# Nanobody mutations against the DnaJ J domain

The target is the J domain of chaperone protein DnaJ from Gluconacetobacter diazotrophicus.

Target sequence: DYYAVLEVTRDANGDELKKAYRRLAMQYHPDRNPGDASAEARFKEINEAYDILKDEQKRAAYDRFG

Starting nanobody, numbered sequentially along the chain: QVQLQESGGGLVQPGGSLRLSCAASGFNFNNYAIGWVRQAPGEGREWVSAIIPMLDETYYADSVKGRFTIARDNVKNTLYLLMDSLKSDDTAVYYCARSAPLTPDILEAYTYWGQGTQVTVSS

Co-folded model of the target and the binder:
């Protein structure tokens, strides 16, 4: 669930999504977590979630088909 | 290996235009703030412009707003600086540089640098 990945509710607006992404991306960035496979996996999930949810068309499709 | 290679510098008259390019390799372009920093002869380094590709956010120093445009080509992994209305005080070596994550306008956060390309604005 991409909303859970970004730690936001399903009604998050674009500004809330961007703020959540910025916080989590800084926390799990590979430069801040060298050699941490768990952080690397989390970082990839965060990037995937935001890449989908930031685009209104992709987000609408995700909300319908999951 | 992180690499940044600038090109496109040259001699141009006041009011002229140039396009700088920065070929990036060795890292995921979308995960960082990447930008341009310049250094005029005898001066310290001055941050000019940056982009955070994942956020689609662009940033400009006040001295270049309205004249410079930062852009990217994700297919070519290339950053551009389109410089219009050039003035003599834009004369500098322009560096492409990568900042710490999501810190686009903090000069001290830039840790990887290209070799620089000379821009000279002279009549």
């Amino acid at each position: 669930d991409y909303y859970a990945v970004l730690e936001v509710t399903r009604d998050a607006n674009g500004d809330e999504l961007k703020k959540a992404y910025r916080r989590l991306a800084m926390q799990y960035h590979p430069d801040r977590n060298p050699g941490d496979a768990s952080a690397e996996a989390r970082f990839k999930e965060i990037n995937e979630a935001y890449d989908i949810l930031k685009d209104e068309q992709k987000r609408a499709a995700y909300d319908r088909f999951g | 290996q992180v690499q940044l290679q600038e090109s496109g510098g040259g001699l141009v008259q006041p009011g002229g235009s140039l396009r700088l390019s920065c070929a990036a390799s060795g890292f995921n372009f979308n995960n960082y703030a990447i930008g341009w920093v310049r250094q005029a002869p005898g001066e310290g380094r001055e941050w000019v412009s940056a982009i955070i590709p994942m956020l689609d956010e662009t940033y400009y120093a006040d001295s270049v707003k309205g004249r410079f445009t930062i852009a990217r080509d994700n297919v070519k992994n290339t950053l551009y600086l389109l410089m219009d209305s050039l003035k003599s005080d834009d004369t500098a070596v322009y560096y492409c540089a990568r900042s710490a994550p999501l810190t686009p306008d903090i000069l001290e956060a830039y840790t990887y640098w290209g070799q620089g390309t000379q821009v000279t604005v002279s009549s």

Every structure and outcome here is computed rather than measured, with effects judged by comparing predicted interfaces.

## L55Q and L102F

Problem: Binder L55 in CDR2 rests against target K18, Y21 and Y50, and binder L102 in CDR3 against target R22 and M26. What do L55Q and L102F do?

Solution: The pair is predicted to be damaging. The mutant has no reliable placement on the target. Polar glutamine may suit the tyrosine rings poorly, but the two effects cannot be separated.

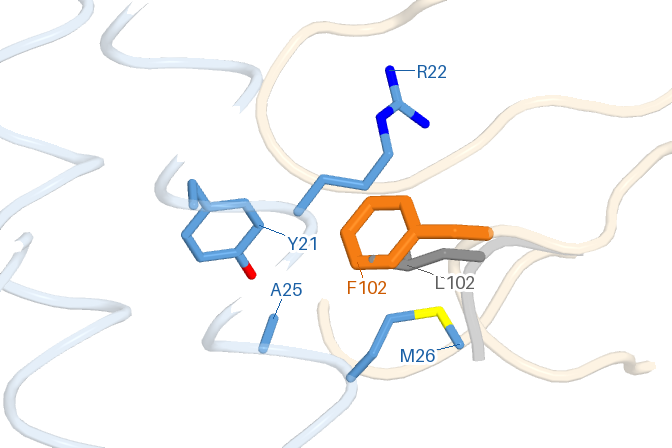
L102F overlaid on the earlier pose near target Y21, R22, A25 and M26, with the old side chain gray, the new orange and target residues blue. Throughout, dashed lines are the polar contacts of just the one model drawn; the text counts only contacts that most of the models share.

## Y32L and M54F

Problem: Does trading one ring for another, with Y32L in CDR1 and M54F in CDR2, help?

Solution: By the model, this mutant is less likely to bind, and its position is uncertain. Leucine cannot keep the tyrosine's hydrogen bond to target D31, and rigid phenylalanine may fit target Y21, N47 and Y50 less well than methionine.

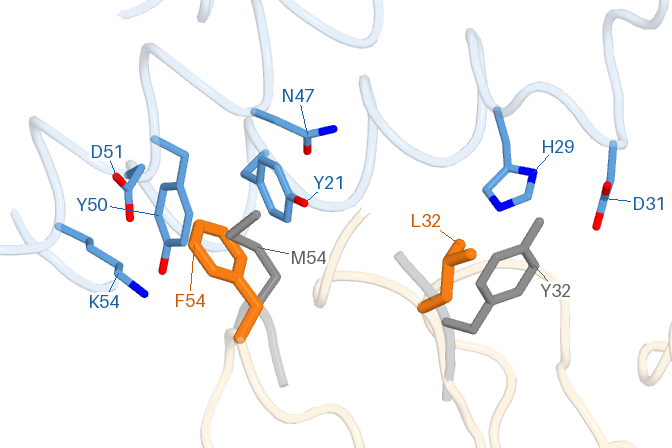
M54F and Y32L with target Y21, H29, D31, N47 and Y50.

## P101G and L102F

Problem: How does CDR3 respond to P101G with L102F?

Solution: These mutations are predicted to be tolerated, with no clear gain, and are not kept. Proline lay against target H29, which glycine only grazes. Phenylalanine gives up target R22, keeps M26 and adds Y21, A25 and H29, so gains may offset losses.

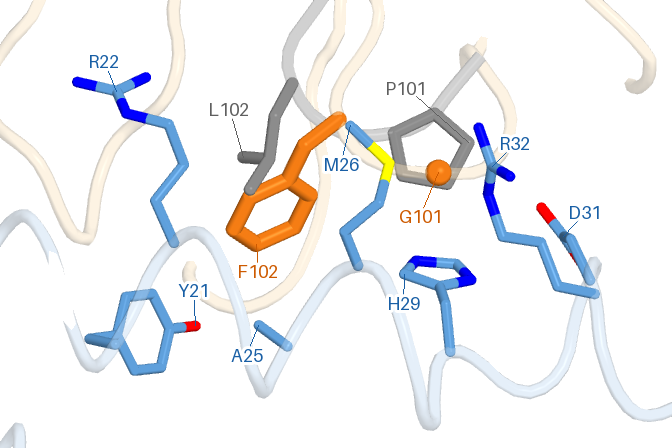
L102F and P101G with target Y21, A25, M26 and H29.

## Y59R and L102D

Problem: What comes of adding charges through Y59R in CDR2 and L102D?

Solution: The prediction is that they are harmful. No dependable complex emerges. Arginine may repel target R22, which the tyrosine brushed, while aspartate removes the hydrophobic surface that met target M26.

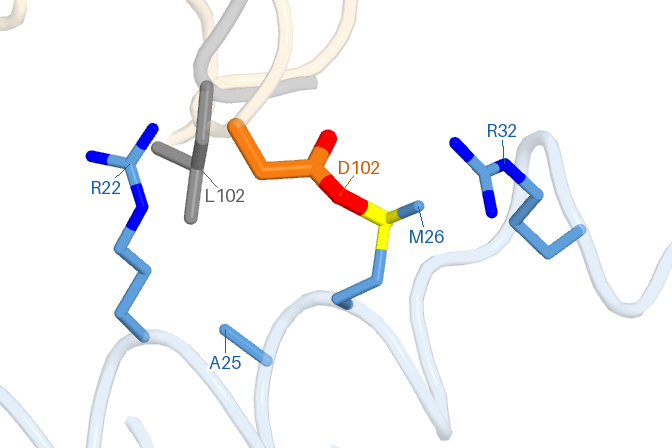
L102D with target R22, A25, M26 and R32.

## L55D and P101T

Problem: How do the more polar side chains of L55D and P101T fare?

Solution: Binding becomes less likely, by the model, and the new contacts are unresolved. Aspartate may be costly to bury against target Y21 and Y50, and threonine replaces the proline ring that touched target H29.

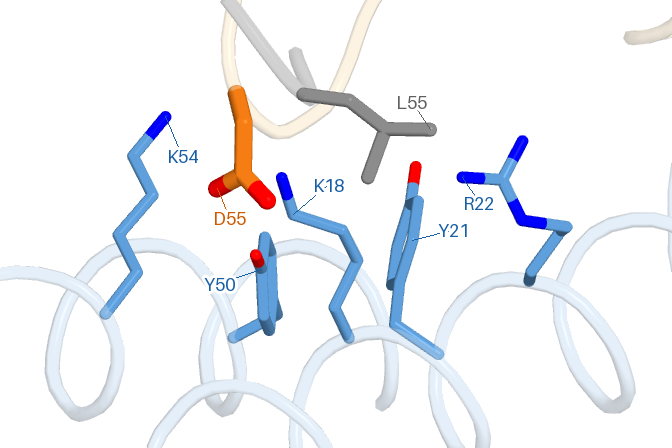
L55D overlaid on the earlier pose near target K18, Y21 and Y50.

## L55E and E57N

Problem: What if L55E and E57N move a negative charge along CDR2?

Solution: The move is predicted to be damaging. Binder E57 formed salt bridges with target K18 and R22, which neutral asparagine cannot do. With no trustworthy pose, nothing shows that the new glutamate replaces either those bridges or the leucine's packing.

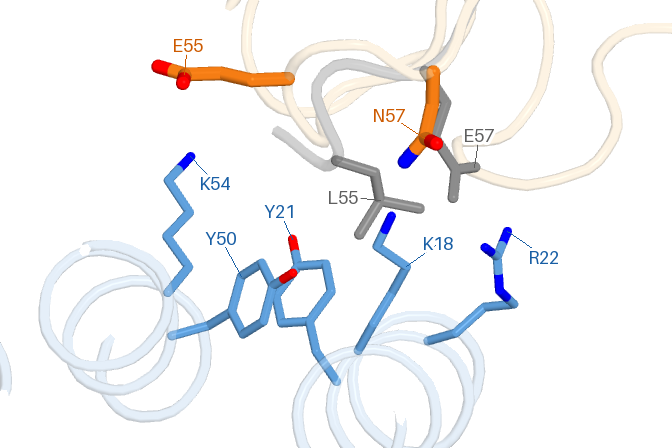
L55E and E57N overlaid on the earlier pose near target K18, Y21, R22 and Y50.

## M54E and P101N

Problem: Binder M54 makes a backbone hydrogen bond with target K54. What do M54E and P101N bring?

Solution: Together they are predicted to be harmful, leaving the docking uncertain. Although glutamate could attract that lysine, it probably replaces methionine poorly against target Y21 and Y50. The asparagine may also contribute.

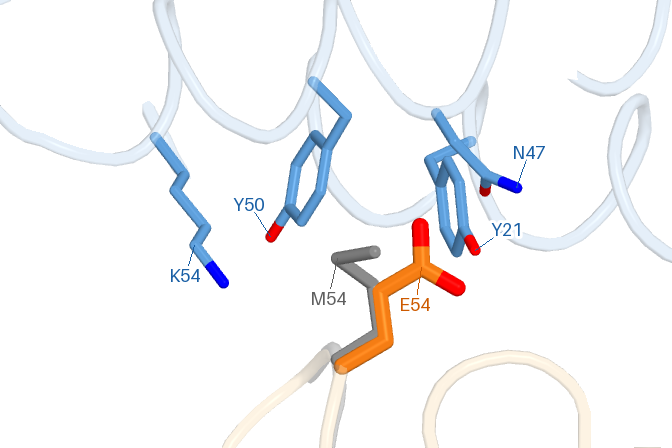
M54E overlaid on the earlier pose near target Y21, N47, Y50 and K54.

## N31D and M54T

Problem: What is the effect of N31D in CDR1 with M54T?

Solution: The model makes this mutant less likely to bind and cannot place it firmly. Binder N31 touched target F43 and made a backbone hydrogen bond with target H29. A charge may be unwelcome there, or threonine may be too short to reach the methionine's partners.

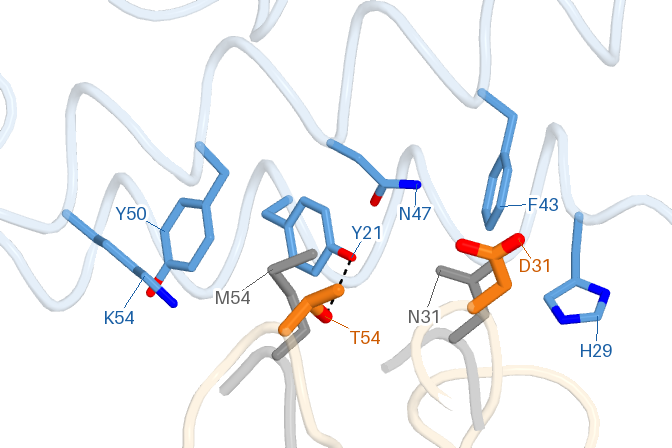
M54T and N31D with target Y21, H29, F43, N47 and Y50.

## I52L and Y59R

Problem: Binder I52 and Y59, both in CDR2, only skim target R22. Do I52L and Y59R matter?

Solution: They are predicted to be damaging. Such faint contacts explain little, and the mutant's pose is unreliable. Repulsion from target R22 would fit both Y59R mutants, but neither isolates it.

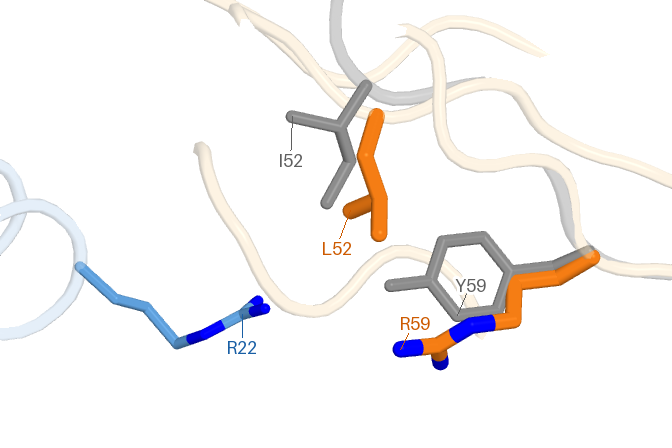
Y59R and I52L overlaid on the earlier pose near target R22.

## Y32K and E57W

Problem: How does the interface take Y32K and E57W?

Solution: A harmful effect is predicted, with no settled binding geometry. Tryptophan cannot form the glutamate's salt bridges to target K18 and R22. Lysine might pair with target D31, but lacks the ring that lay against target H29.

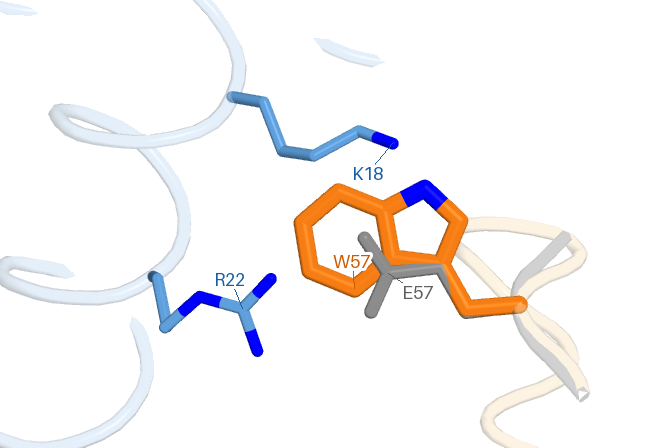
E57W overlaid on the earlier pose near target K18 and R22.

## N31F and I52E

Problem: What follows from N31F combined with I52E?

Solution: The combination is predicted to be harmless but no better, and is not kept. Phenylalanine meets target N47 in place of H29 and F43, and the new glutamate finds no lasting partner. Binder E57 also loses its packing against target K18, with little apparent net cost.

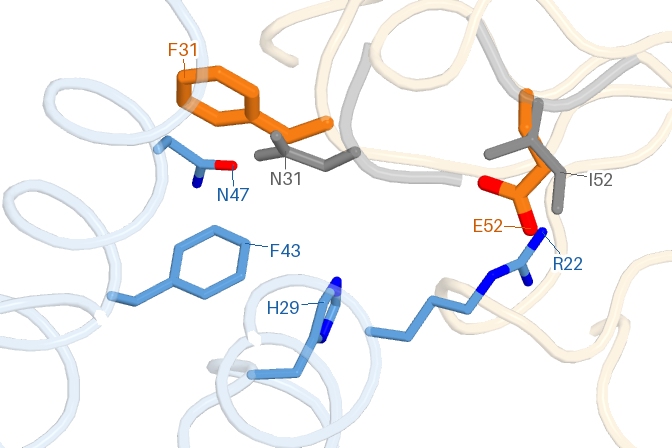
N31F and I52E with target R22, H29, F43 and N47.

## Y32W and I52E

Problem: What if I52E comes with Y32W instead?

Solution: This mutant is less likely to bind, by the model, and lacks a credible pose. Since I52E was tolerated alongside N31F, suspicion falls on tryptophan, which is bulkier than tyrosine and has no hydroxyl to offer target D31.

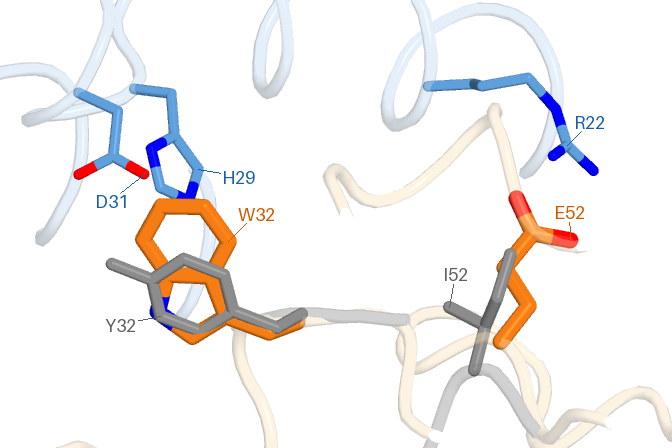
Y32W and I52E overlaid on the earlier pose near target R22, H29 and D31.

## Y32G and L55F

Problem: Y32G removes a ring and L55F adds one. What is the balance?

Solution: The exchange is predicted to be damaging. Glycine leaves no side chain for target H29 and D31, a plausible cause. The placement is too doubtful to show whether phenylalanine suits target Y21 and Y50.

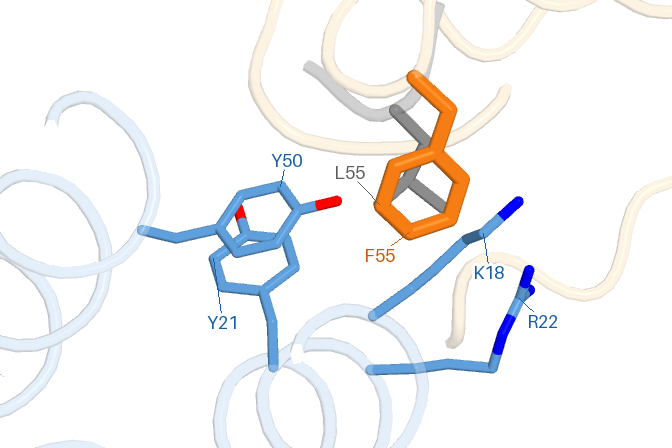
L55F with target K18, Y21, R22 and Y50.

## P101G and A109E

Problem: The working design is still the starting nanobody. What do P101G and A109E in CDR3 do to it?

Solution: They are predicted to be highly advantageous, and both enter the working design. Alanine had no steady partner, whereas glutamate forms a salt bridge with target R32. Glycine only brushes target M26, H29 and R32, but CDR1 gains packing: binder N31 on target N47, and binder Y32 on target P30 and F43. The bridge is a likely contributor, and glycine's flexibility may help the loop settle, though neither mutation is tested alone.

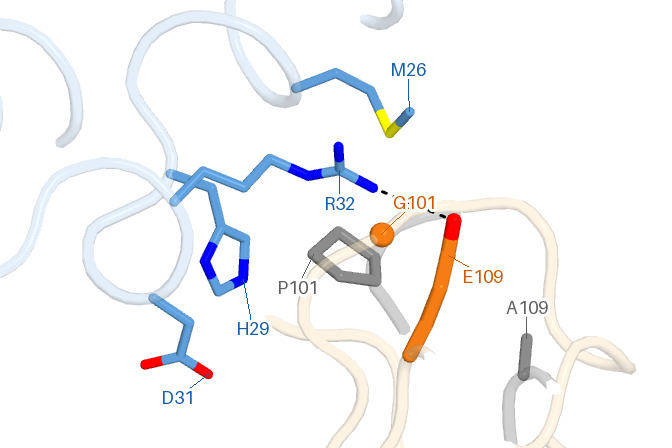
P101G and A109E with target M26, H29, D31 and R32.

## N31F and L102I

Problem: How does this new working design respond to N31F and L102I?

Solution: By the model, it becomes far less likely to bind, so neither mutation is kept. Position 31 still meets target F43 and N47, and position 102 target R22 and M26. Elsewhere, binder S99 and A100 lose backbone hydrogen bonds to target H29 and R32 respectively, and binder L55 leaves target R22. Isoleucine's branching near the backbone, or the added ring, may shift the loops.

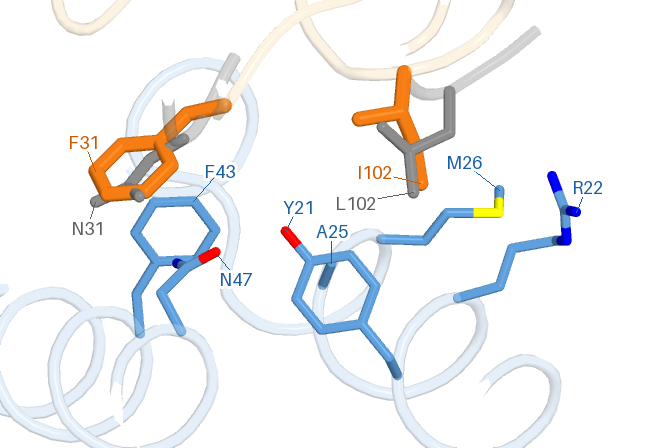
L102I and N31F with target R22, M26, F43 and N47.

## L102F and T103E

Problem: What results from the adjacent CDR3 mutations L102F and T103E?

Solution: The pair is predicted to be helpful and joins the working design. Phenylalanine keeps the leucine's contacts with target R22 and M26 while adding Y21 and A25. Position 103 has no steady contact before or after, so broader packing is the likelier explanation, although glutamate could attract the target's basic residues from a distance.

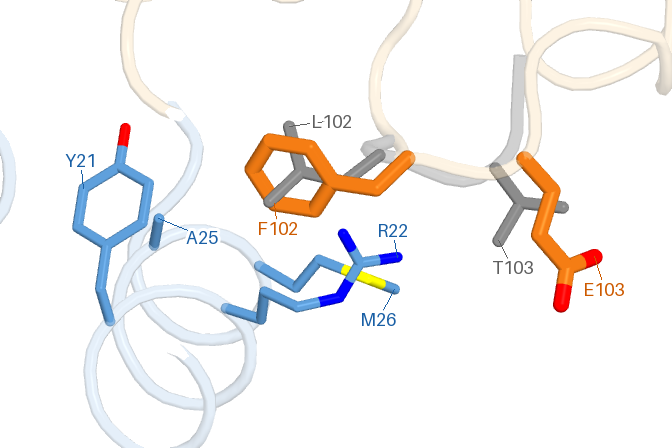
L102F and T103E with target Y21, R22, A25 and M26.

## P101G, L102F, T103E and A109E together

The best design carries these four mutations and, by the model, is far more likely to bind than the starting nanobody.

Final sequence: QVQLQESGGGLVQPGGSLRLSCAASGFNFNNYAIGWVRQAPGEGREWVSAIIPMLDETYYADSVKGRFTIARDNVKNTLYLLMDSLKSDDTAVYYCARSAGFEPDILEEYTYWGQGTQVTVSS

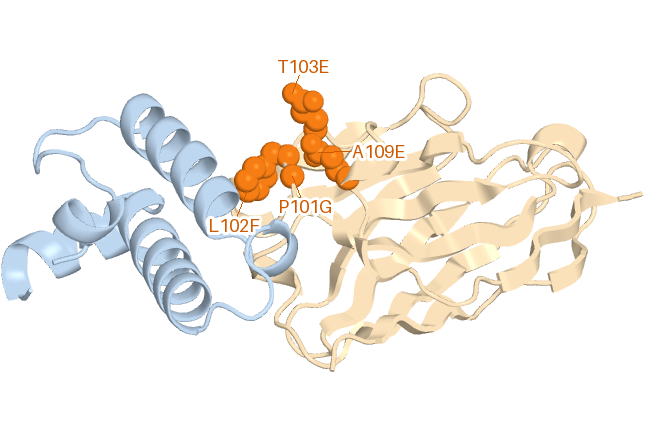
The final complex, with the target pale blue, the binder pale orange and mutated side chains as orange spheres.

The predictions favor hydrophobic side chains against the target's helices: binder M54 and L55 on target Y21 and Y50, and binder F102 across target Y21, R22, A25 and M26. In CDR1 they favor keeping N31 against target F43 and N47, and Y32 against target H29, P30 and F43.

Around this packing they favor complementary charges, with binder E57 facing target K18 and R22, binder R98 facing target D31, and binder E109, accompanied by G101, facing target R32.

They disfavor mutants with polar residues at binder positions 54 or 55, replacements of Y32 or E57, arginine at 59, or aspartate or isoleucine at 102, and those that break CDR3's backbone hydrogen bonds to the target. Because all mutations come in pairs, each single-position preference remains an inference.